Scientist: One leucine on a helix of the target stands out, because the starting nanobody surrounds it with CDR loops and framework alike. The target is an IS110-like transposase N-terminal domain-containing protein from ecological metagenomes.

Target sequence: MYYIGIDVSKKDLSVFDGKKDLKFINKEGLKSFKKYLKKKVNFSDLVITFEPTGVYSLYLKEFCAKNSIKAYIVNPKKSHNFTRALGKRSKTDKIDARILYQFHKLIDLKVSSSR

Starting nanobody: QVQLQESGGGLVQAGGSLRLSCAASGGTFGLKSMAWFRQAPGKAREFAAGIRVGTGSTDYEDSVKGRFTISRDNAKNTMYLQMNSLKPEDTAVYYCAALFVEYEPGTPIPYIDVYWGKGTQVTVSS

Computed backbone of the complex, before any changes:
């Protein structure tokens, strides 16, 4: 399994792919993001984790659905102790792409092959 | 809702050892994983080590591999972090995290619910 964390903003997708931090323009940059992903991994082995940002995360959700990419969403209602105040969170409270990547990696039981 | 209580932090000389504990109580049904994250002053919180409840498999950040060992006592719902060969760059507040997965009806996209402890300070002097 190949895990990617994405922090979604109005302008950007801030991506952590396990080694590098990358940025793509939200919506318009999804074609470039797709090309990047195809060079890296078969989409059947890809899982993307993001935190919802209202309407701005819709493009990424549709992208994952259209390309049959598994996705997980960090639940903002359950994250209220850390990321409760969407849009006005301090940067120290933000769940960044590196943390989102690691969260999914920790919940996937098939990661046992990650030895 | 789950409650997390960390303990075991403190001041230690470089090269020394500490053992952190995180006890989980009050709603542990469905717990998938527990992890330690750490945050140095002025820096973003970063992953240190994690353990999956079902399989017991572990994952480590490269900077702590071979020095830190995460373990869990299933009967007590308590996670431990044995920290050996400590370095000044290990100085941080260490946070316990507990991860659950829930599914909304009618959607194939599961949610990750994350609960954090209050943190415990680890200070490594040179």

How do they fit together?

Colleague: Every structure and change in binding here comes from computation, not laboratory measurement. Numbering is sequential along each chain, with no antibody scheme. That leucine is the target's Leu106, in a hydrophobic patch with Phe103 and Ile107. The binder's CDR3 also forms backbone hydrogen bonds with target Ile73 and Asn75, along a strand. Each round is compared with the incumbent, the best design so far.

Scientist: Suppose the binder has threonine in place of Pro108. What happens to binding?

Colleague: Probably little, by the prediction. This CDR3 proline has no lasting contact with the target. Threonine reaches target Arg115, to no apparent benefit, so the starting design remains the incumbent.

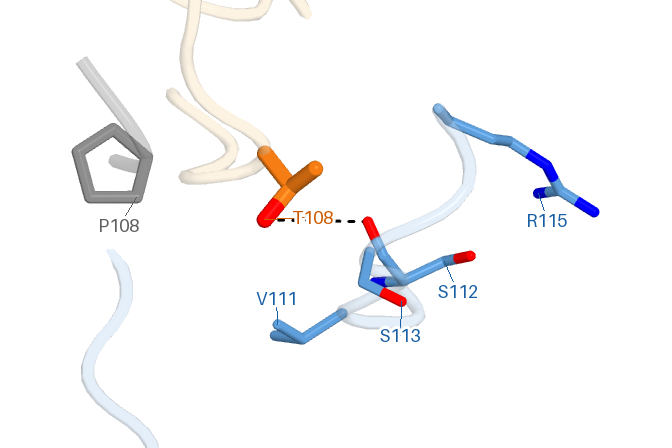
Threonine in place of binder Pro108 near target Arg115, with the old side chain gray, the new one orange and target residues blue. In every panel, a dashed line is a polar contact in that particular model; the text follows the consensus of the predictions, so the two can differ.

Scientist: For tighter binding, is it worth synthesizing serine in place of Thr55, tryptophan in place of Pro110 and valine in place of Ile112 together?

Colleague: Yes, predicted binding improves, and all three carry forward. In CDR3, Trp110 keeps proline's contacts with target Tyr72 and Ile73, adding Lys70 and a backbone hydrogen bond to Ala71. Unlike proline, it has a backbone NH to donate, which may extend the strand pairing. Val112 touches less but keeps its backbone bonds, while CDR2's Ser55 loses a faint contact with target Leu109. The binder also repositions, bringing its Glu104 into a salt bridge with target Lys61. No single substitution can take the credit.

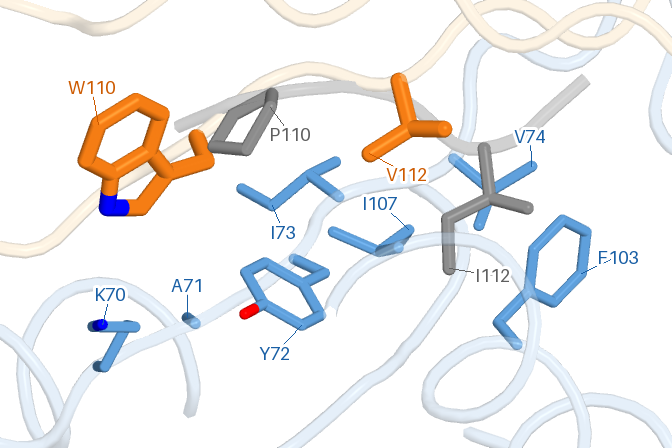
Valine in place of Ile112 and tryptophan in place of Pro110, beside target Lys70 through Val74, Phe103 and Ile107.

Scientist: Does tyrosine in place of Arg52 disrupt association?

Colleague: No, modelled association is about the same. In CDR2, arginine rests against target Asp108, whereas tyrosine meets Leu109. The binder resettles, gaining contact with target Phe103 and losing some with Phe82, perhaps an even trade. Arg52 stays.

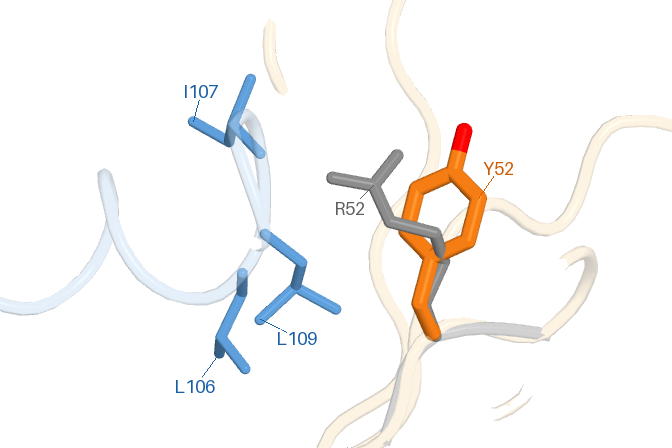
Tyrosine in place of Arg52 near target Leu106, Ile107 and Leu109, with the old binder overlaid on the new pose.

Scientist: What if we introduce proline in place of Ser57?

Colleague: Predicted binding improves, giving a new incumbent. Serine only grazes target Val111, but proline sits against Lys110, and the binder's Trp116 gains contact with target Phe103. The ring may stiffen CDR2 while offering a nonpolar surface to the lysine's hydrocarbon stem.

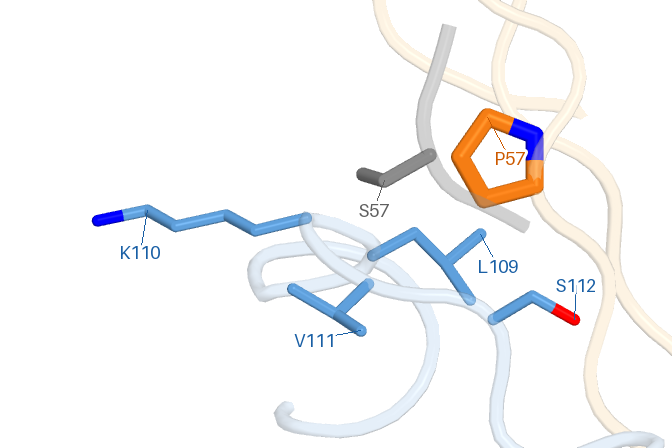
Proline in place of Ser57, beside target Leu109 through Ser112.

Scientist: Is a variant with alanine in place of Ser33, asparagine in place of Arg52 and isoleucine in place of Val112 worth making?

Colleague: Probably not, as computed binding looks unchanged. Ala33 in CDR1 and Asn52 give up hydrogen bonds to the backbone of target Leu106 and Leu109, respectively. Ile112 adds contact with target Tyr72, and new contacts form at target Ser79 and His80. Gains may offset losses, and the incumbent stands.

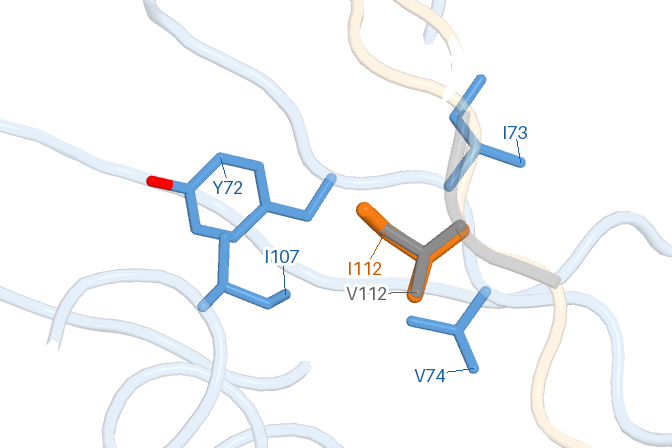
Isoleucine in place of Val112, among target Tyr72, Ile73, Val74 and Ile107.

Scientist: Does asparagine in place of Tyr115 disturb the association?

Colleague: Yes, it is predicted to weaken. This CDR3 tyrosine lies against target Lys77, while asparagine makes no lasting contact. The shorter, polar side chain presumably cannot replace the ring's broad surface, so Tyr115 stays.

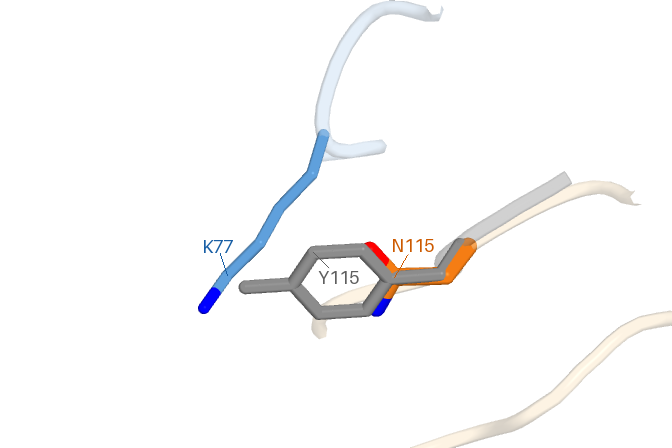
Asparagine in place of Tyr115, near target Lys77.

Scientist: Suppose we put valine in place of Thr58. What follows?

Colleague: Little change is expected. These similarly shaped side chains both just brush target Leu109 from CDR2, so the hydroxyl seems to matter little. The binder's Trp116 gains a backbone hydrogen bond to target Ser79, but the incumbent holds.

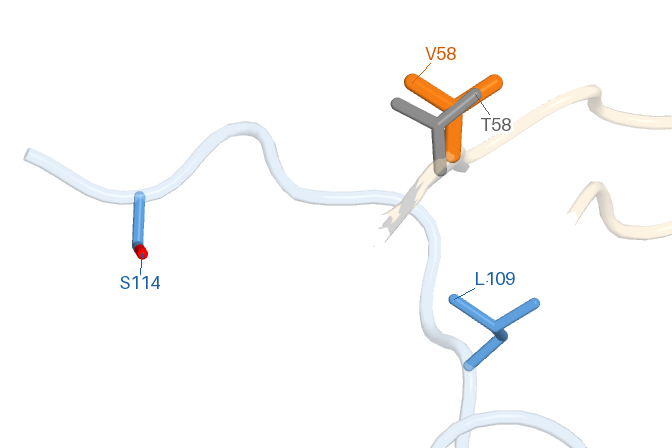
Valine in place of Thr58, with target Leu109 and Ser114.

Scientist: Would phenylalanine in place of Ala97 be worth synthesizing?

Colleague: Likely so: predicted binding is tighter, and it joins the incumbent. Alanine, at the base of CDR3, has no consistent target contact. Phenylalanine reaches both Phe82 and Leu106 of the target, plausibly filling a hydrophobic gap between them. The binder shifts as well, its framework picking up target Ala85 and Leu86 while giving up contacts with Lys105 and Phe103.

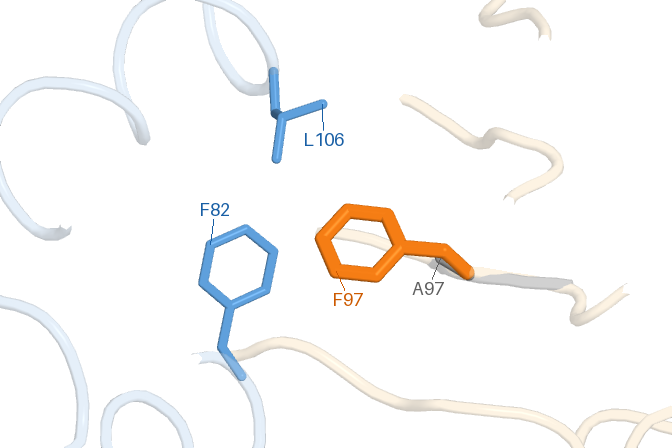
Phenylalanine in place of Ala97 near target Phe82 and Leu106, with the old binder overlaid on the new pose.

Scientist: Is association disrupted by tyrosine in place of Asp113?

Colleague: Yes, severely, in the prediction. This CDR3 aspartate lightly touches target Asn75 and Lys78. Tyrosine makes fuller contact with Asn75 and Lys77, but the binder moves, losing Phe97's contact with target Phe82 and a backbone hydrogen bond to Lys78. A small acid probably suits this lysine-rich edge better than a bulky ring. Asp113 stays.

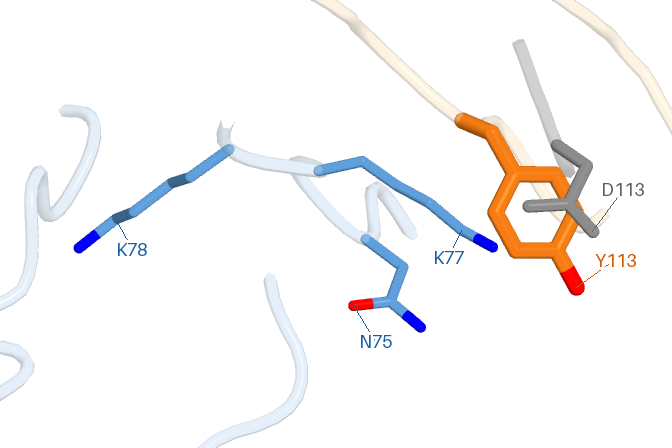
Tyrosine in place of Asp113, beside target Asn75, Lys77 and Lys78.

Scientist: What happens with leucine in place of Ser33, aspartate in place of Gly50 and isoleucine in place of Val101?

Colleague: Predicted binding weakens greatly, so none is kept. Leu33 loses serine's hydrogen bond to target Leu106 and meets Lys110 instead. Asp50, where glycine skimmed target Leu109, forms a salt bridge with that lysine. Ile101 trades a faint contact with target Ile107 for Val111. The binder moves and loses contacts with target Leu86, Leu106 and Ile107, which may outweigh the new ones. The blame cannot be apportioned.

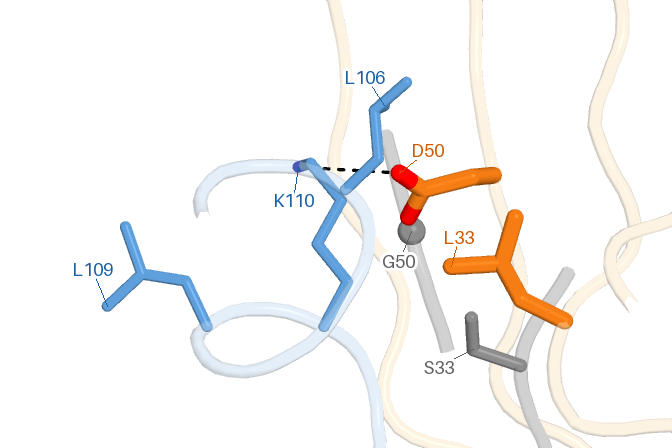
Leucine in place of Ser33 and aspartate in place of Gly50, near target Leu106, Leu109 and Lys110.

Scientist: Should I synthesize glutamate in place of Asp59, serine in place of Glu104 and methionine in place of Pro108 as one variant?

Colleague: No, it is predicted to bind worse than the incumbent. Glu59 in CDR2 makes firmer contact with target Leu109, but Ser104 loses the salt bridge to Lys61. Pro108 by now nestles against target Ala65, Ser68 and Ile69, and methionine keeps only Ser68 of these, adding Lys70. Either loss could contribute.

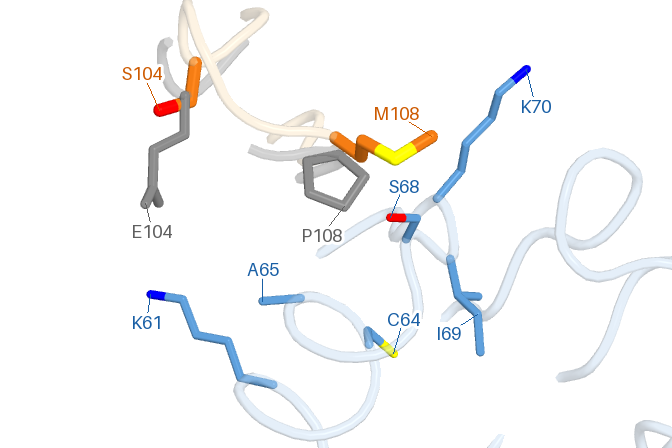
Methionine in place of Pro108 and serine in place of Glu104, near target Lys61, Ala65, Ser68, Ile69 and Lys70.

Scientist: Does asparagine in place of Val112 disrupt association?

Colleague: Yes, the modelled loss is large, and valine stays. Asparagine keeps the backbone bonds to target Ile73 and Asn75 and even adds a hydrogen bond to Ile73. However, it loses Tyr72, and the repositioned binder gives up contacts with target Phe82, Ala85 and Leu86. A polar amide between target Val74 and Ile107 is probably costly to bury, whereas valine and isoleucine both suit that setting.

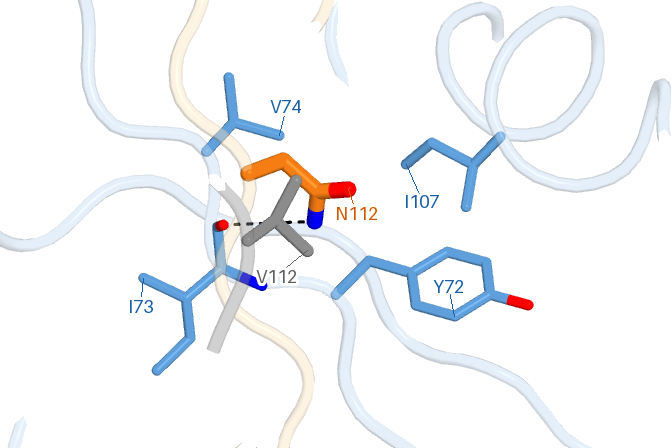
Asparagine in place of Val112, among target Tyr72, Ile73, Val74 and Ile107.

Scientist: Suppose leucine goes in place of Gly50. How does binding respond?

Colleague: It is expected to weaken, so glycine stays. Leucine presses against target Leu109, which glycine hardly reaches, but the binder's Phe37 and Phe47 both lose target Leu106. Bulk here may hold the framework off that leucine, which would also fit the earlier variant containing Asp50.

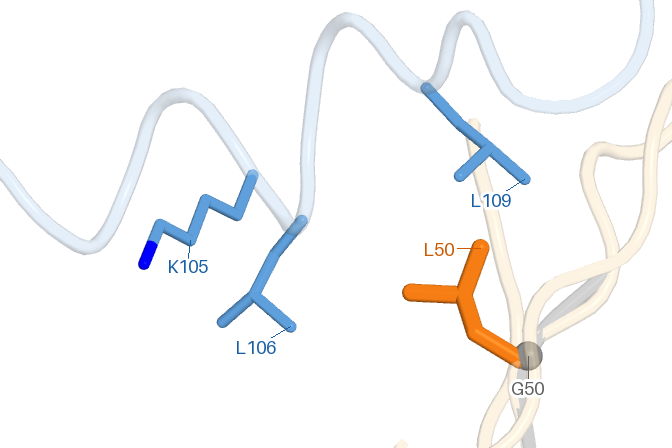
Leucine in place of Gly50, near target Lys105, Leu106 and Leu109.

Scientist: Is it worth making tyrosine in place of Leu99, phenylalanine in place of Tyr111 and asparagine in place of Tyr115 together?

Colleague: No, predicted binding is far weaker, and the incumbent stands. Tyr99 keeps target Ile107 but exchanges Leu106 for Ser112, and the binder's Ser33 and Phe37 lose Leu106 too. Phe111 still covers target Ile73 but lacks the hydroxyl that bonded to Lys61. Position 115 only grazes target Lys78 either way. Asn115 was unfavorable alone in an earlier round, but each substitution's share here is unresolved.

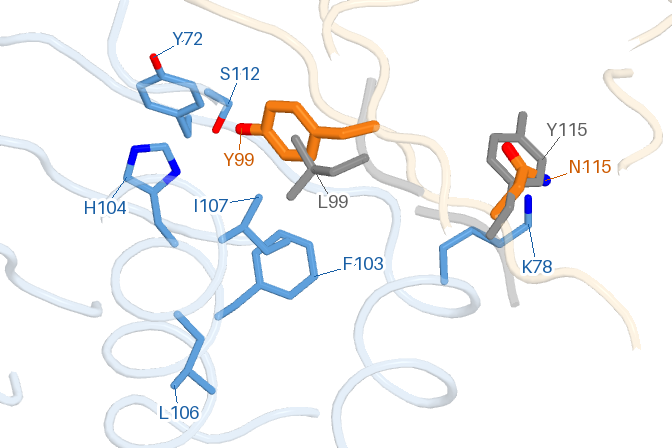
Tyrosine in place of Leu99 and asparagine in place of Tyr115, with target Lys78, Leu106, Ile107 and Ser112.

Scientist: Does tryptophan in place of Val114 interfere with association?

Colleague: No, it promotes association in the prediction and enters the incumbent. This CDR3 valine touches target Lys78 and Phe103. Tryptophan keeps both, along with the backbone hydrogen bond to Lys78, and adds Val74, Asn75, Ser79 and Phe82. Its large ring system seems to fill a recess between the target's strand and helices.

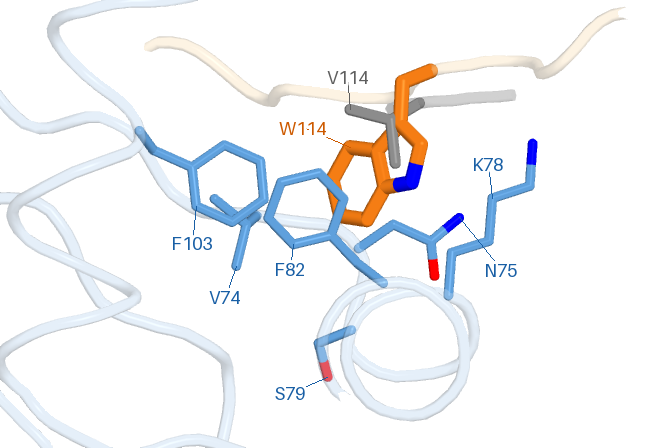
Tryptophan in place of Val114, among target Val74, Asn75, Lys78, Ser79, Phe82 and Phe103.

Scientist: What would alanine in place of Ile109 do?

Colleague: Probably very little to computed binding. This CDR3 isoleucine leans on target Lys61 and Ile73, while alanine merely skims Ala71 and Ile73. The contacts don't explain why that loss is tolerated. Ile109 remains.

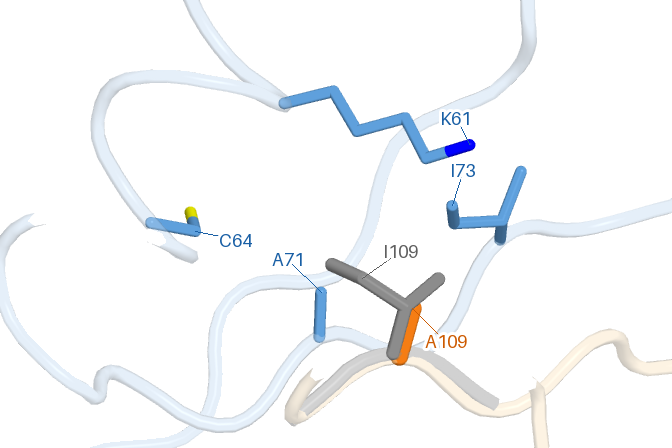
Alanine in place of Ile109, near target Lys61, Cys64, Ala71 and Ile73.

Scientist: Is leucine in place of Ile51 worth synthesizing?

Colleague: Probably not, since predicted binding is about level. Both isomers have only glancing contact with target Leu109 from CDR2, so moving the branch likely changes little. The incumbent is retained.

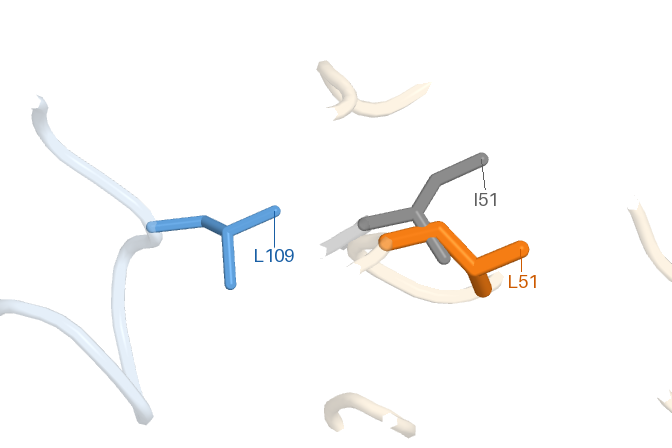
Leucine in place of Ile51, near target Leu109.

Scientist: Does glutamine in place of Glu104 disrupt association?

Colleague: No, modelled association is essentially unaffected, and glutamate stays. The salt bridge from CDR3 to target Lys61 becomes a hydrogen bond, suggesting that a neutral polar partner of the same length is enough.

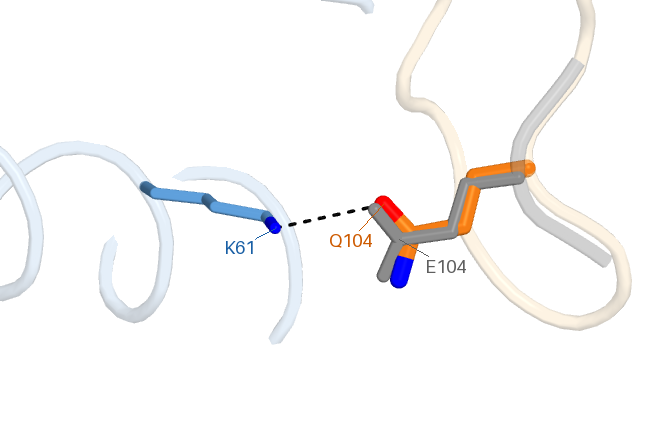
Glutamine in place of Glu104, facing target Lys61.

Scientist: Which design comes out best overall?

Colleague: The one carrying Ser55, Pro57, Phe97, Trp110, Val112 and Trp114. It is predicted to bind far better than the start, with a confidently modelled interface.

Its sequence is: QVQLQESGGGLVQAGGSLRLSCAASGGTFGLKSMAWFRQAPGKAREFAAGIRVGSGPTDYEDSVKGRFTISRDNAKNTMYLQMNSLKPEDTAVYYCFALFVEYEPGTPIWYVDWYWGKGTQVTVSS

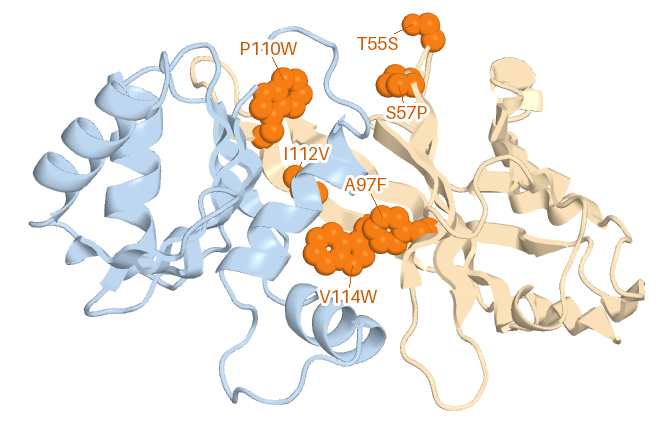
The whole final complex, with the target pale blue, the binder pale orange and side chains that differ from the start as orange spheres.

Scientist: So what does this target want from a binder?

Colleague: The predictions favor a CDR3 that pairs its backbone with the target's Ala71 to Asn75 stretch and covers the neighboring hydrophobic patch. That means a branched nonpolar side chain at binder position 112 and large aromatics at 97 and 114, reaching target Phe82, Phe103 and Leu106. Tryptophan at 110 fits too, though its benefit is never isolated. The binder's Phe37, Phe47 and Leu99 hold target Leu106, while Pro57 is favored in CDR2, Tyr115 over asparagine, and glutamate or glutamine at 104 suits target Lys61.

The predictions disfavor bulk at binder position 50, a polar amide at 112 and a large ring in place of Asp113. New contacts at the rim tend not to pay when they cost the binder its hold on target Phe82 or Leu106.